Designing a helical minibinder for a peptidase M15C domain

How can a small helical protein hold a surface made largely of loops, where oily side chains lie among acids and bases? It must cover the nonpolar patches while finding partners for the polar groups it takes out of water. That is the problem posed by this site on a peptidase M15C domain-containing protein from Nitrosomonadales. The structures are predictions, and every binding outcome is inferred from them, with nothing measured.

Target sequence: MSSRSLDDLNQATMQRAVIHMQLCAAKGVELLIYCTLRSNAEQTALYSIGRTKDGKIVTNARAGESAHNPDEFGKASAYDCCPMIGGKPMWDSNHPSWKIVGSCGEEAGLLWAGRWTGKLKESCHFQDPNWRNPT

Starting binder, 92 residues: MSDEEIEEFVEEIIEIVLDDPDIELSDEDVELFKEWLQSLLKDYRDMRDDGNDEDADDMFYRQFAKQVVDFSGSVVDALNEIFEMVQDFFNR

This is the structural model for those sequences.
């Protein structure tokens, strides 16, 4: 099971996530963090979609190659989030609140996958800039 | 598509997902999954109504895949069936 808990973030990522939420709130945007730690087994299952199993490609990261996967202490260096509008998640990344979420995450010191290009672009995903993905 | 029609459609998807014997969810987790799926499909509708069909498909597929693989790795075969059901439902 993937985690939604801030306690499953490593210390640096968790501190930045708290700042991210505070910056969003100061601009009137409530942030929902809905994914933190993802196991290596779940990552392998996601990686197989659109490769060994039919479907649309969801991730280019194998197990251990995602910042969501456990570090040496079993903690994640990334989280997925979305703005809350009217008490409900806003899943449409074209909505203006997403620019606030993205810029606030960057101001908090995170890398925002919404800046990435092509199929790797992921507006919900933020990660510690010091994360290293061994290849 | 009205909110009520989407809520009824979600019940069909829930039934398919929970029919998988590898998935064991508490009543609370089923309610959270239902609410989440309703919010996802309501935004999917709105994105399509705005002409953003490809973005809607990508959003739904990625979010749904991540959720169901969290439940059971064996449910992936149902993923594509459910995605086709969603596309068919909103293409009416």
């Amino acid at each position: 099971m993937s985690s939604r808990s801030l306690d499953d973030l490593n210390q640096a990522t968790m501190q930045r996530a708290v700042i991210h939420m505070q910056l969003c709130a100061a601009k009137g945007v409530e942030l929902l963090i809905y994914c933190t730690l993802r196991s290596n087994a779940e990552q392998t299952a996601l990686y197989s979609i659109g490769r060994t199993k039919d479907g649309k490609i969801v991730t280019n990261a194998r197990a251990g190659e995602s910042a969501h996967n456990p570090d040496e202490f079993g903690k994640a260096s990334a989280y997925d989030c979305c703005p809350m509008i009217g008490g409900k998640p806003m899943w449409d990344s074209n909505h203006p609140s997403w620019k606030i979420v993205g810029s606030c995450g960057e101001e908090a010191g995170l890398l925002w996958a919404g800046r990435w290009t092509g199929k790797l672009k992921e507006s919900c995903h933020f990660q510690d800039p010091n994360w290293r993905n061994p290849t | 598509m009205s909110d009520e029609e989407i809520e009824e459609f979600v019940e069909e998807i829930i039934e398919i997902v929970l029919d998988d014997p590898d998935i064991e969810l508490s009543d609370e987790d089923v309610e959270l999954f239902k609410e989440w799926l309703q919010s996802l499909l309501k935004d999917y509708r709105d994105m399509r109504d705005d002409g953003n069909d490809e973005d809607a498909d990508d959003m739904f597929y990625r979010q749904f895949a991540k959720q169901v693989v969290d439940f059971s790795g064996s449910v992936v075969d149902a993923l594509n069936e459910i995605f086709e059901m969603v596309q068919d439902f909103f293409n009416r």

In the starting model, binder helix 2 lies against target Trp91, while helix 3 runs past target Lys56, Val58 and Leu46 to the target's N-terminus. Each mutant is made from and compared with the template, the best design so far. Residues belong to the binder unless marked as the target's.

Q: Is Tyr61 to His with Asp70 to Ser a predicted gain, loss or neutral change in binding?

A: A large loss. In helix 3, Tyr61 rests against target Ile49, Gly55, Lys56 and Val58 and hydrogen-bonds to the Lys56 backbone. The smaller histidine keeps only the packing against target Lys56. Further along, Ser70 holds target Ser2 only backbone to backbone. Lost tyrosine coverage is a plausible cause, though this pair cannot establish it.

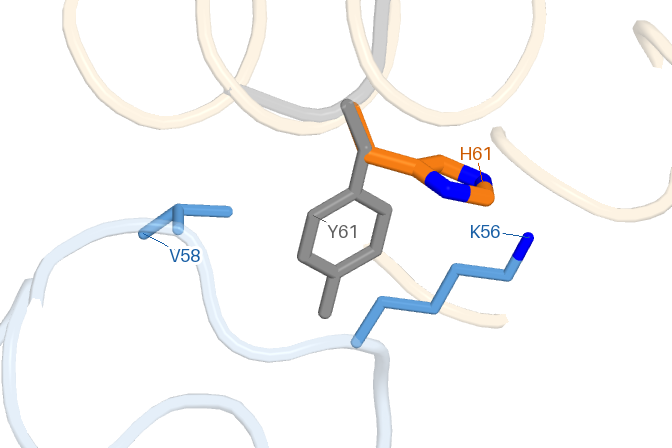
Tyr61 to His near target Lys56 and Val58, with the old binder overlaid on the new pose, the old side chain gray, the new one orange and target residues blue. Only one of the repeated predictions is pictured each time, with dashes for its possible hydrogen bonds; some don't hold up in repeat predictions, and the text doesn't count them.

Q: True or false: Asp70 to Gln costs the binder some predicted binding.

A: False; it is about the same, and the template stays. Asp70 hydrogen-bonds to target Ser2 but sits near the like charge of target Glu42. Glutamine removes that charge, still touches target Ser2 and makes a backbone hydrogen bond with target Met1. The gains and losses may simply cancel.

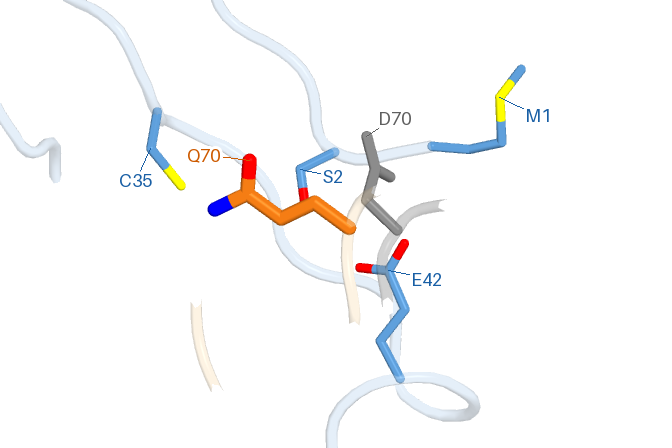
Asp70 to Gln with target Met1, Ser2 and Glu42.

Q: Characterise the predicted effect of Val69 to Tyr on binding.

A: Strongly unfavourable. Val69, in helix 3, fits against the target helix at Ala45 and Leu46. Tyrosine also reaches target Glu42, but the binder shifts, and Leu40 and the hydrogen bonds from Ser39 and Asp43 lose target Trp91. The ring is probably too bulky for this junction.

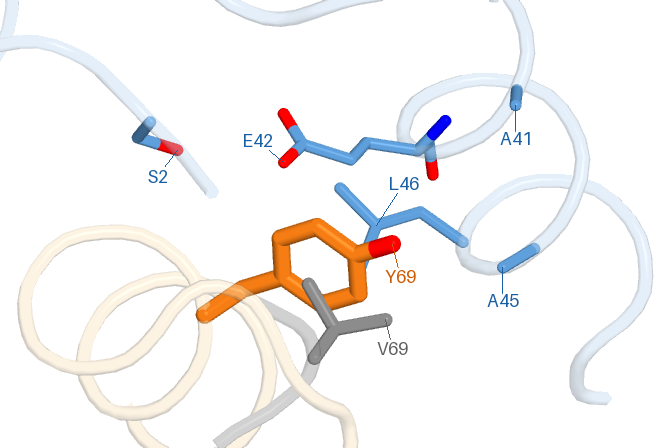
Val69 to Tyr with target Glu42, Ala45 and Leu46.

Q: Label Tyr61 to Met as a gain, a loss or neutral for predicted binding.

A: A large loss. Methionine touches target Lys56 but gives up target Ile49, Gly55 and Val58, along with the backbone hydrogen bond. This single mutation suggests that hydrophobicity alone cannot replace tyrosine's broad ring and hydrogen bonding.

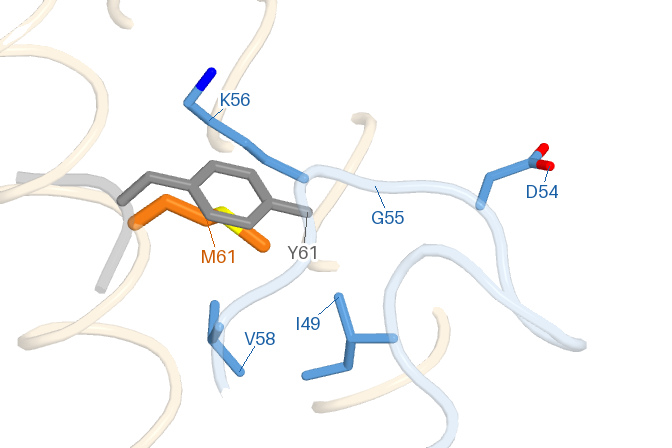
Tyr61 to Met with target Ile49, Gly55, Lys56 and Val58.

Q: True or false: Asn52 to Ser with Tyr61 to Met weakens predicted binding.

A: True, severely. No reliable bound arrangement emerges, so new contacts cannot be read. Asn52, in a loop, only grazes target Asn94 in the template. Met61 is damaging by itself, and the serine offers no rescue.

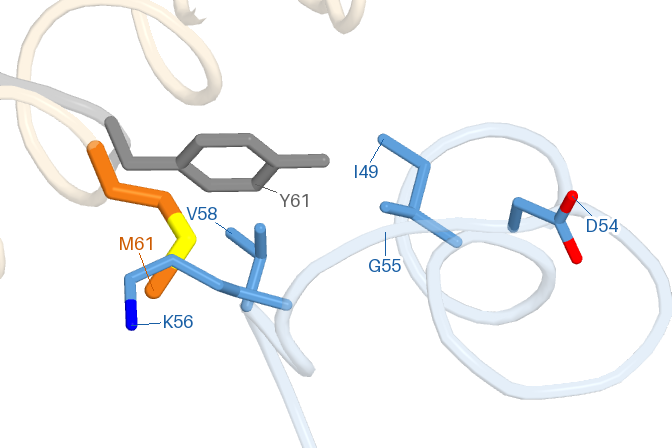
Tyr61 to Met, with this mutant overlaid on the template's pose near target Ile49, Lys56 and Val58.

Q: How would you characterise the modelled effect of Leu40 to Trp with Met47 to Arg?

A: Binding is predicted to suffer badly, and the model finds no convincing placement. In the template these helix 2 residues lie against target Trp91 and Asp92, respectively. Arginine might seem a natural partner for the aspartate, but its effect cannot be separated from the added bulk at 40.

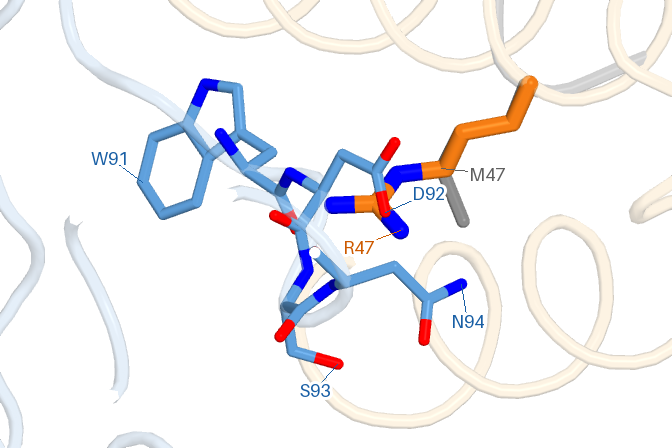
Met47 to Arg, overlaid on the template's pose near target Trp91, Asp92 and Asn94.

Q: For Ser39 to Met with Val69 to Leu, is the predicted result gain, loss or neutral?

A: A large loss. In helix 2, Met39 replaces a hydrogen bond to target Trp91 with packing, while Leu69 still meets target Ala45 and Leu46. The binder shifts, parting Leu40 from target Trp91 and Met47 from target Asp92. Either larger side chain could be displacing it.

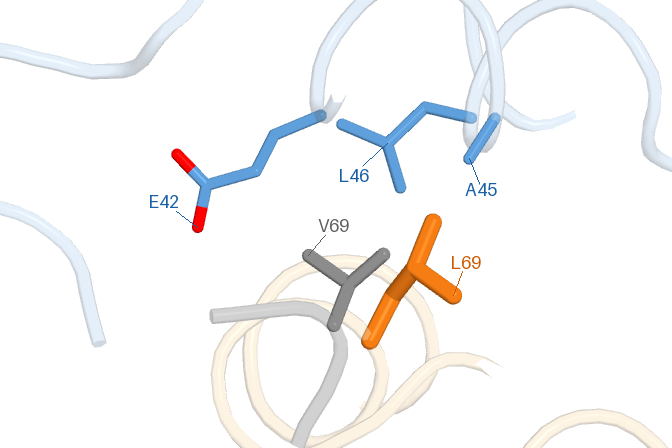
Val69 to Leu with target Glu42, Ala45 and Leu46.

Q: True or false: Leu40 to Phe with Met59 to Ala is expected to cost binding.

A: True, and the predicted cost is large. Leu40 and Met59 meet target Trp91 from helices 2 and 3, but neither replacement keeps a steady target contact. The binder moves, and Ser39 and Asp43 also release that tryptophan. Enlarging one side chain while shrinking the other apparently spoils the cradle for its ring.

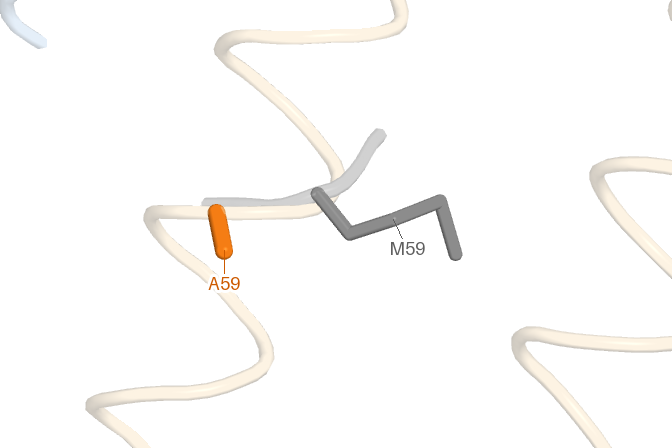
Met59 to Ala, with the old binder overlaid on the new pose and no target residue close enough to draw.

Q: Characterise what Asp70 to Lys does to predicted binding.

A: Neutral; it is essentially unaltered. Lysine turns the like-charge pairing with target Glu42 into a salt bridge and lies against target Met1 and Ser2. However, the hydrogen bonds to target Ser2 go, as does Gln67's to target Arg4, which may offset the attraction. The mutation is not kept.

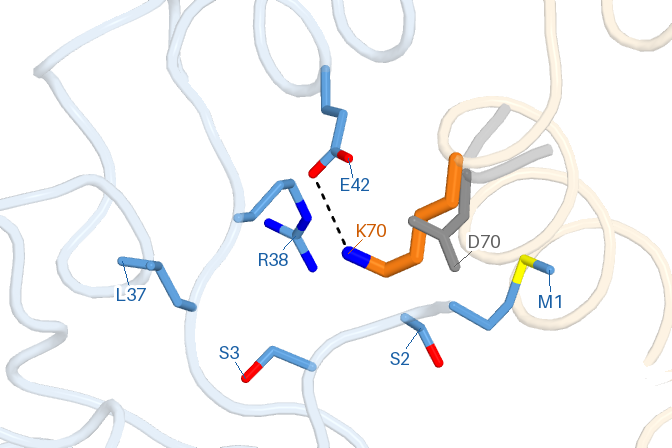
Asp70 to Lys with target Met1, Ser2, Arg38 and Glu42.

Q: Label the predicted binding effect of Asp70 to Thr: gain, loss or neutral?

A: Neutral, so the template is unchanged. Threonine merely rests against target Ser2, with neither aspartate's hydrogen bonds nor its repulsion from target Glu42. With acidic, basic and uncharged residues faring alike, position 70 appears tolerant.

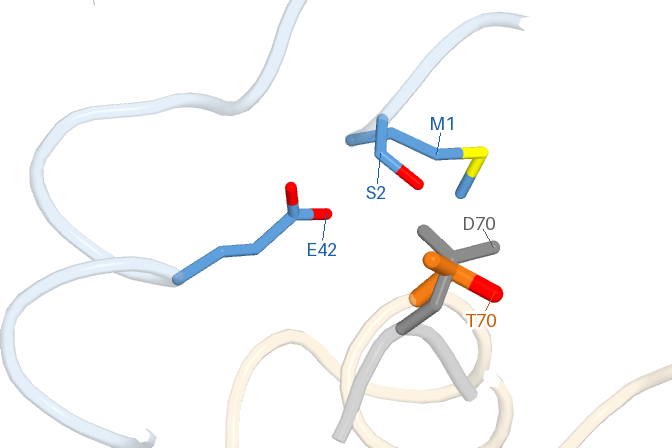
Asp70 to Thr with target Met1, Ser2 and Glu42.

Q: True or false: Tyr61 to Ser gives up some predicted binding.

A: True, a great deal. Serine only brushes target Lys56 and Val58, and the binder shifts, loosening helix 2's hold on target Trp91. Serine keeps a hydroxyl, but presumably lacks the reach and surface that the ring supplies.

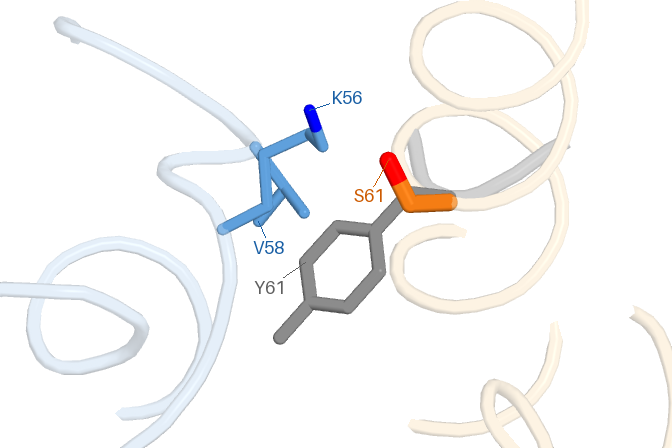
Tyr61 to Ser near target Lys56 and Val58, with the old binder overlaid on the new pose.

Q: Characterise the effect expected of Phe71 to Trp.

A: Strongly unfavourable for predicted binding, with no trustworthy complex. Phe71, in helix 3, has no steady target contact, so the interface contacts do not explain this. The larger ring may disturb the binder's own packing.

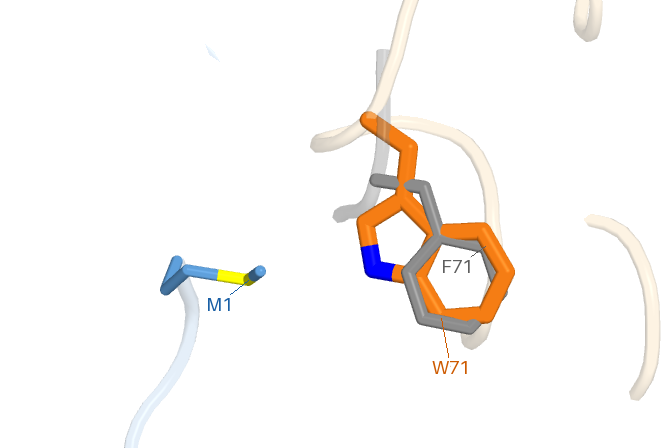
Phe71 to Trp, overlaid on the template's pose near target Met1.

Q: Does Leu40 to Pro with Asp55 to Tyr count as a predicted gain, a loss or neutral?

A: A large loss, again without a dependable pose. The template's Leu40 packs against target Trp91, and Asp55, in helix 3, hydrogen-bonds to target Asn94. Proline lacks the backbone NH that a helix needs and may distort helix 2, though the tyrosine could also contribute.

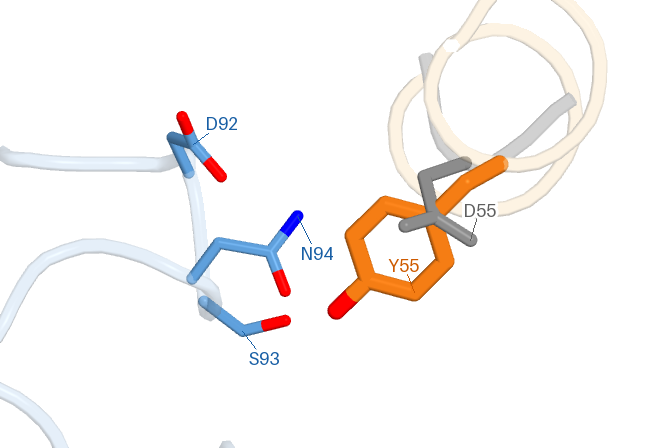
Asp55 to Tyr, overlaid on the template's pose near target Asp92, Ser93 and Asn94.

Q: True or false: Glu54 to Asp reduces predicted binding.

A: False; it is retained at about the same level. Neither acid at this helix 3 position holds the target steadily, and the charge is preserved, so little change is reasonable. The template stays.

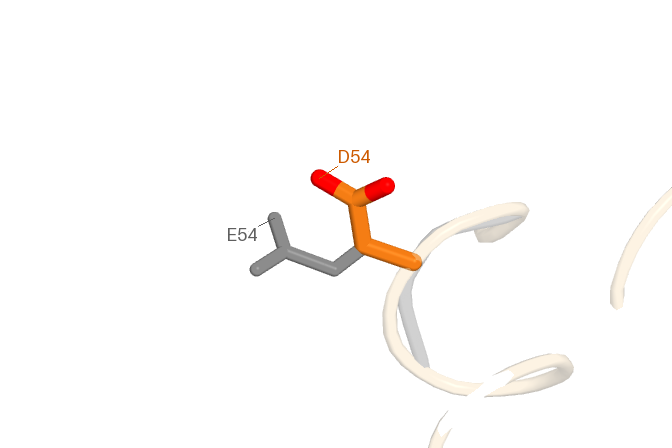
Glu54 to Asp, with no target residue close enough to draw.

Q: Characterise the modelled effect of Asn80 to Asp on binding.

A: Favourable: predicted binding improves, and this mutant becomes the template. In helix 4, Asn80 hydrogen-bonds to the backbone of target Asp54, whereas aspartate only skims target Asp54 and Gly55. That local change does not explain the gain. The binder shifts, however, forming salt bridges from Asp29 to target Arg4 and from Asp70 to target Arg38, and drawing Asp50 away from target Asp92. Better overall charge pairing may outweigh some lost contact with target Trp91.

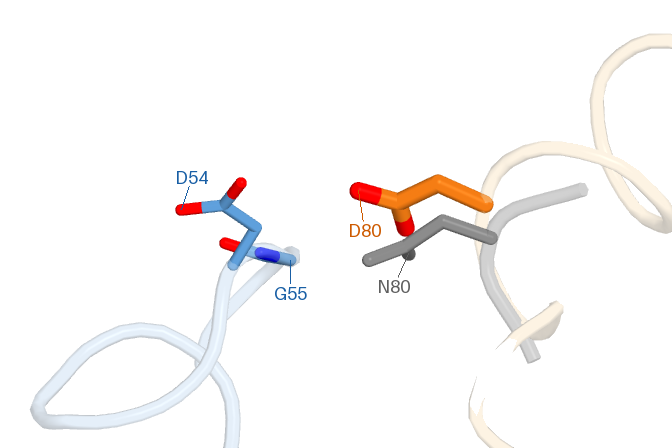
Asn80 to Asp with target Asp54 and Gly55.

Q: Label Tyr61 to Gln with Lys66 to Met as a predicted gain, loss or neutral change.

A: A large loss. Of tyrosine's contacts, glutamine retains only packing against target Lys56. In helix 3, Met66 touches target Leu46 and Val58 but cannot make lysine's salt bridge to target Glu122. Earlier single mutations at 61 could account for a drop this large, so the cost of losing the lysine remains uncertain.

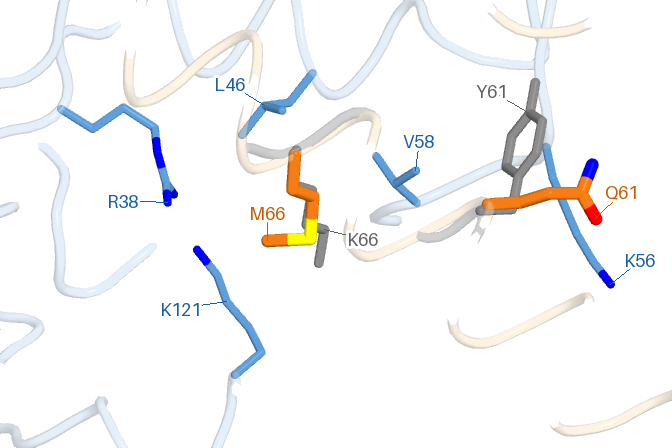
Tyr61 to Gln and Lys66 to Met near target Leu46, Lys56 and Val58, with the old binder overlaid on the new pose.

Q: True or false: Lys42 to Glu with Asp55 to Glu costs predicted binding.

A: False; it gains, and both mutations pass into the template. Neither old residue has a steady target contact in the preceding template. Glu42, in helix 2, forms a salt bridge with target Lys88. The longer Glu55 hydrogen-bonds to target Asn94, despite nearing the like charge of target Asp92. Ser39 and Asp43 also recover contacts with target Trp91. The new polar links plausibly steady the binder against this loop, but neither mutation can be credited alone.

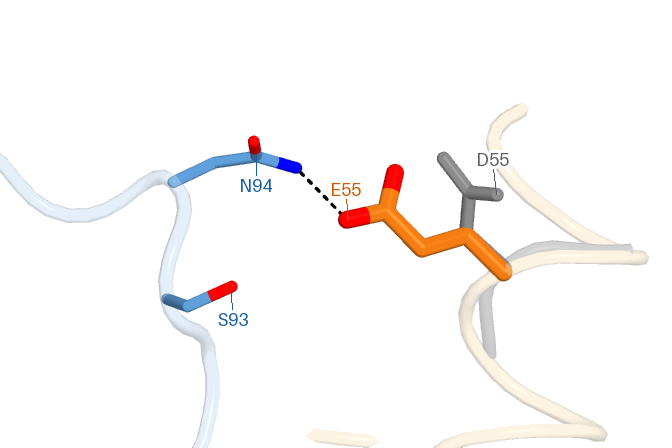
Asp55 to Glu with target Ser93 and Asn94.

Q: Characterise the predicted effect of Leu40 to Trp on its own.

A: Strongly unfavourable. Leucine sits against target Trp91, whereas tryptophan finds no steady target contact. Glu42 loses its bridge to target Lys88, and Asp43 leaves target Met90. The space probably suits a compact aliphatic group, consistent with the poor showing of the earlier mutants with aromatics here.

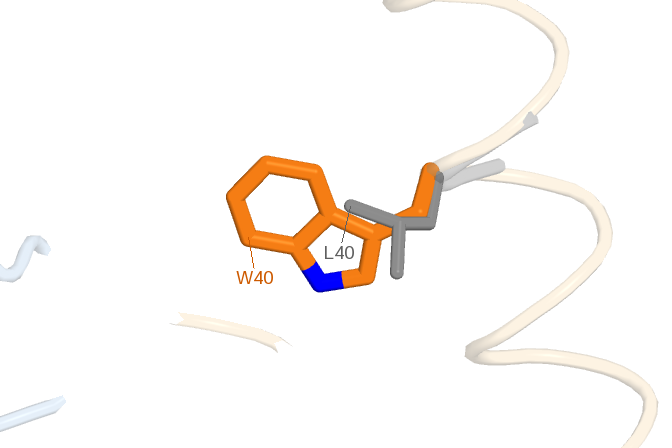
Leu40 to Trp, with the old binder overlaid on the new pose and no target residue close enough to draw.

Q: Is Asp43 to Ile a gain, a loss or neutral for predicted binding?

A: A large loss. From helix 2, Asp43 packs against target Met90 and Trp91 and hydrogen-bonds to the Trp91 backbone. Isoleucine's side chain cannot make that bond, and the binder docks differently, placing it against target Ala45, Ile49 and Lys53. The aspartate probably helps set the binder's orientation.

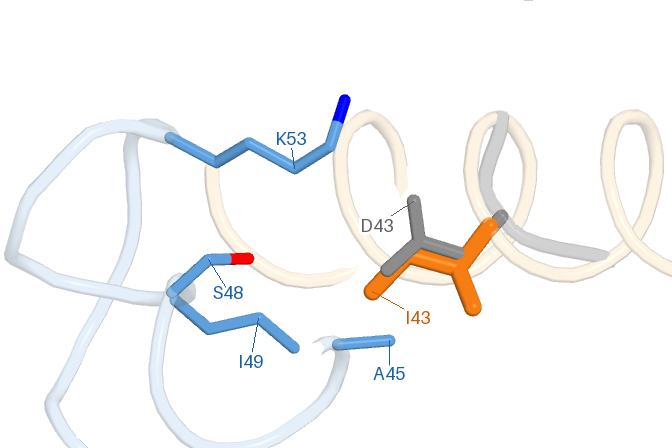
Asp43 to Ile near target Ala45, Ile49 and Lys53, with the old binder overlaid on the new pose.

The best design overall carries Asn80 to Asp, Lys42 to Glu and Asp55 to Glu. Its predicted binding is far better than the starting binder's, and its interface is modelled with confidence.

Final binder: MSDEEIEEFVEEIIEIVLDDPDIELSDEDVELFKEWLQSLLEDYRDMRDDGNDEEADDMFYRQFAKQVVDFSGSVVDALDEIFEMVQDFFNR

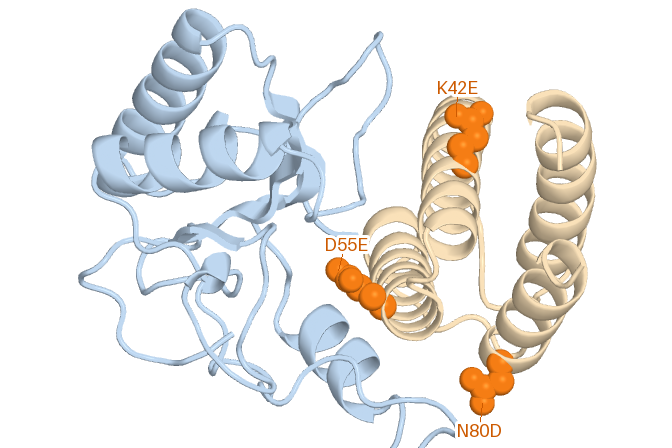
The whole final complex, with the target pale blue, the binder pale orange and side chains that differ from the start as orange spheres.

For this target, the predictions favour a close fit around two loops. At target Trp91, that means aromatic Trp36, a compact hydrophobe such as Leu40, and small polar partners in Ser39 and Asp43. At target Lys56 and Val58, it means tyrosine at 61, combining broad packing with a backbone hydrogen bond. Between them, small Val69 suits the target helix at Leu46.

Around these anchors, the favoured design pairs Asp29 with target Arg4, Glu42 with target Lys88, Glu55 with target Asn94, and Arg62 and Lys66 with target Glu122. Asp80 seems to help indirectly, and position 70 accepts varied polar residues on the starting template. The predictions argue against replacing Tyr61, putting a hydrophobe at 43, or adding bulk at 40, 69 or 71.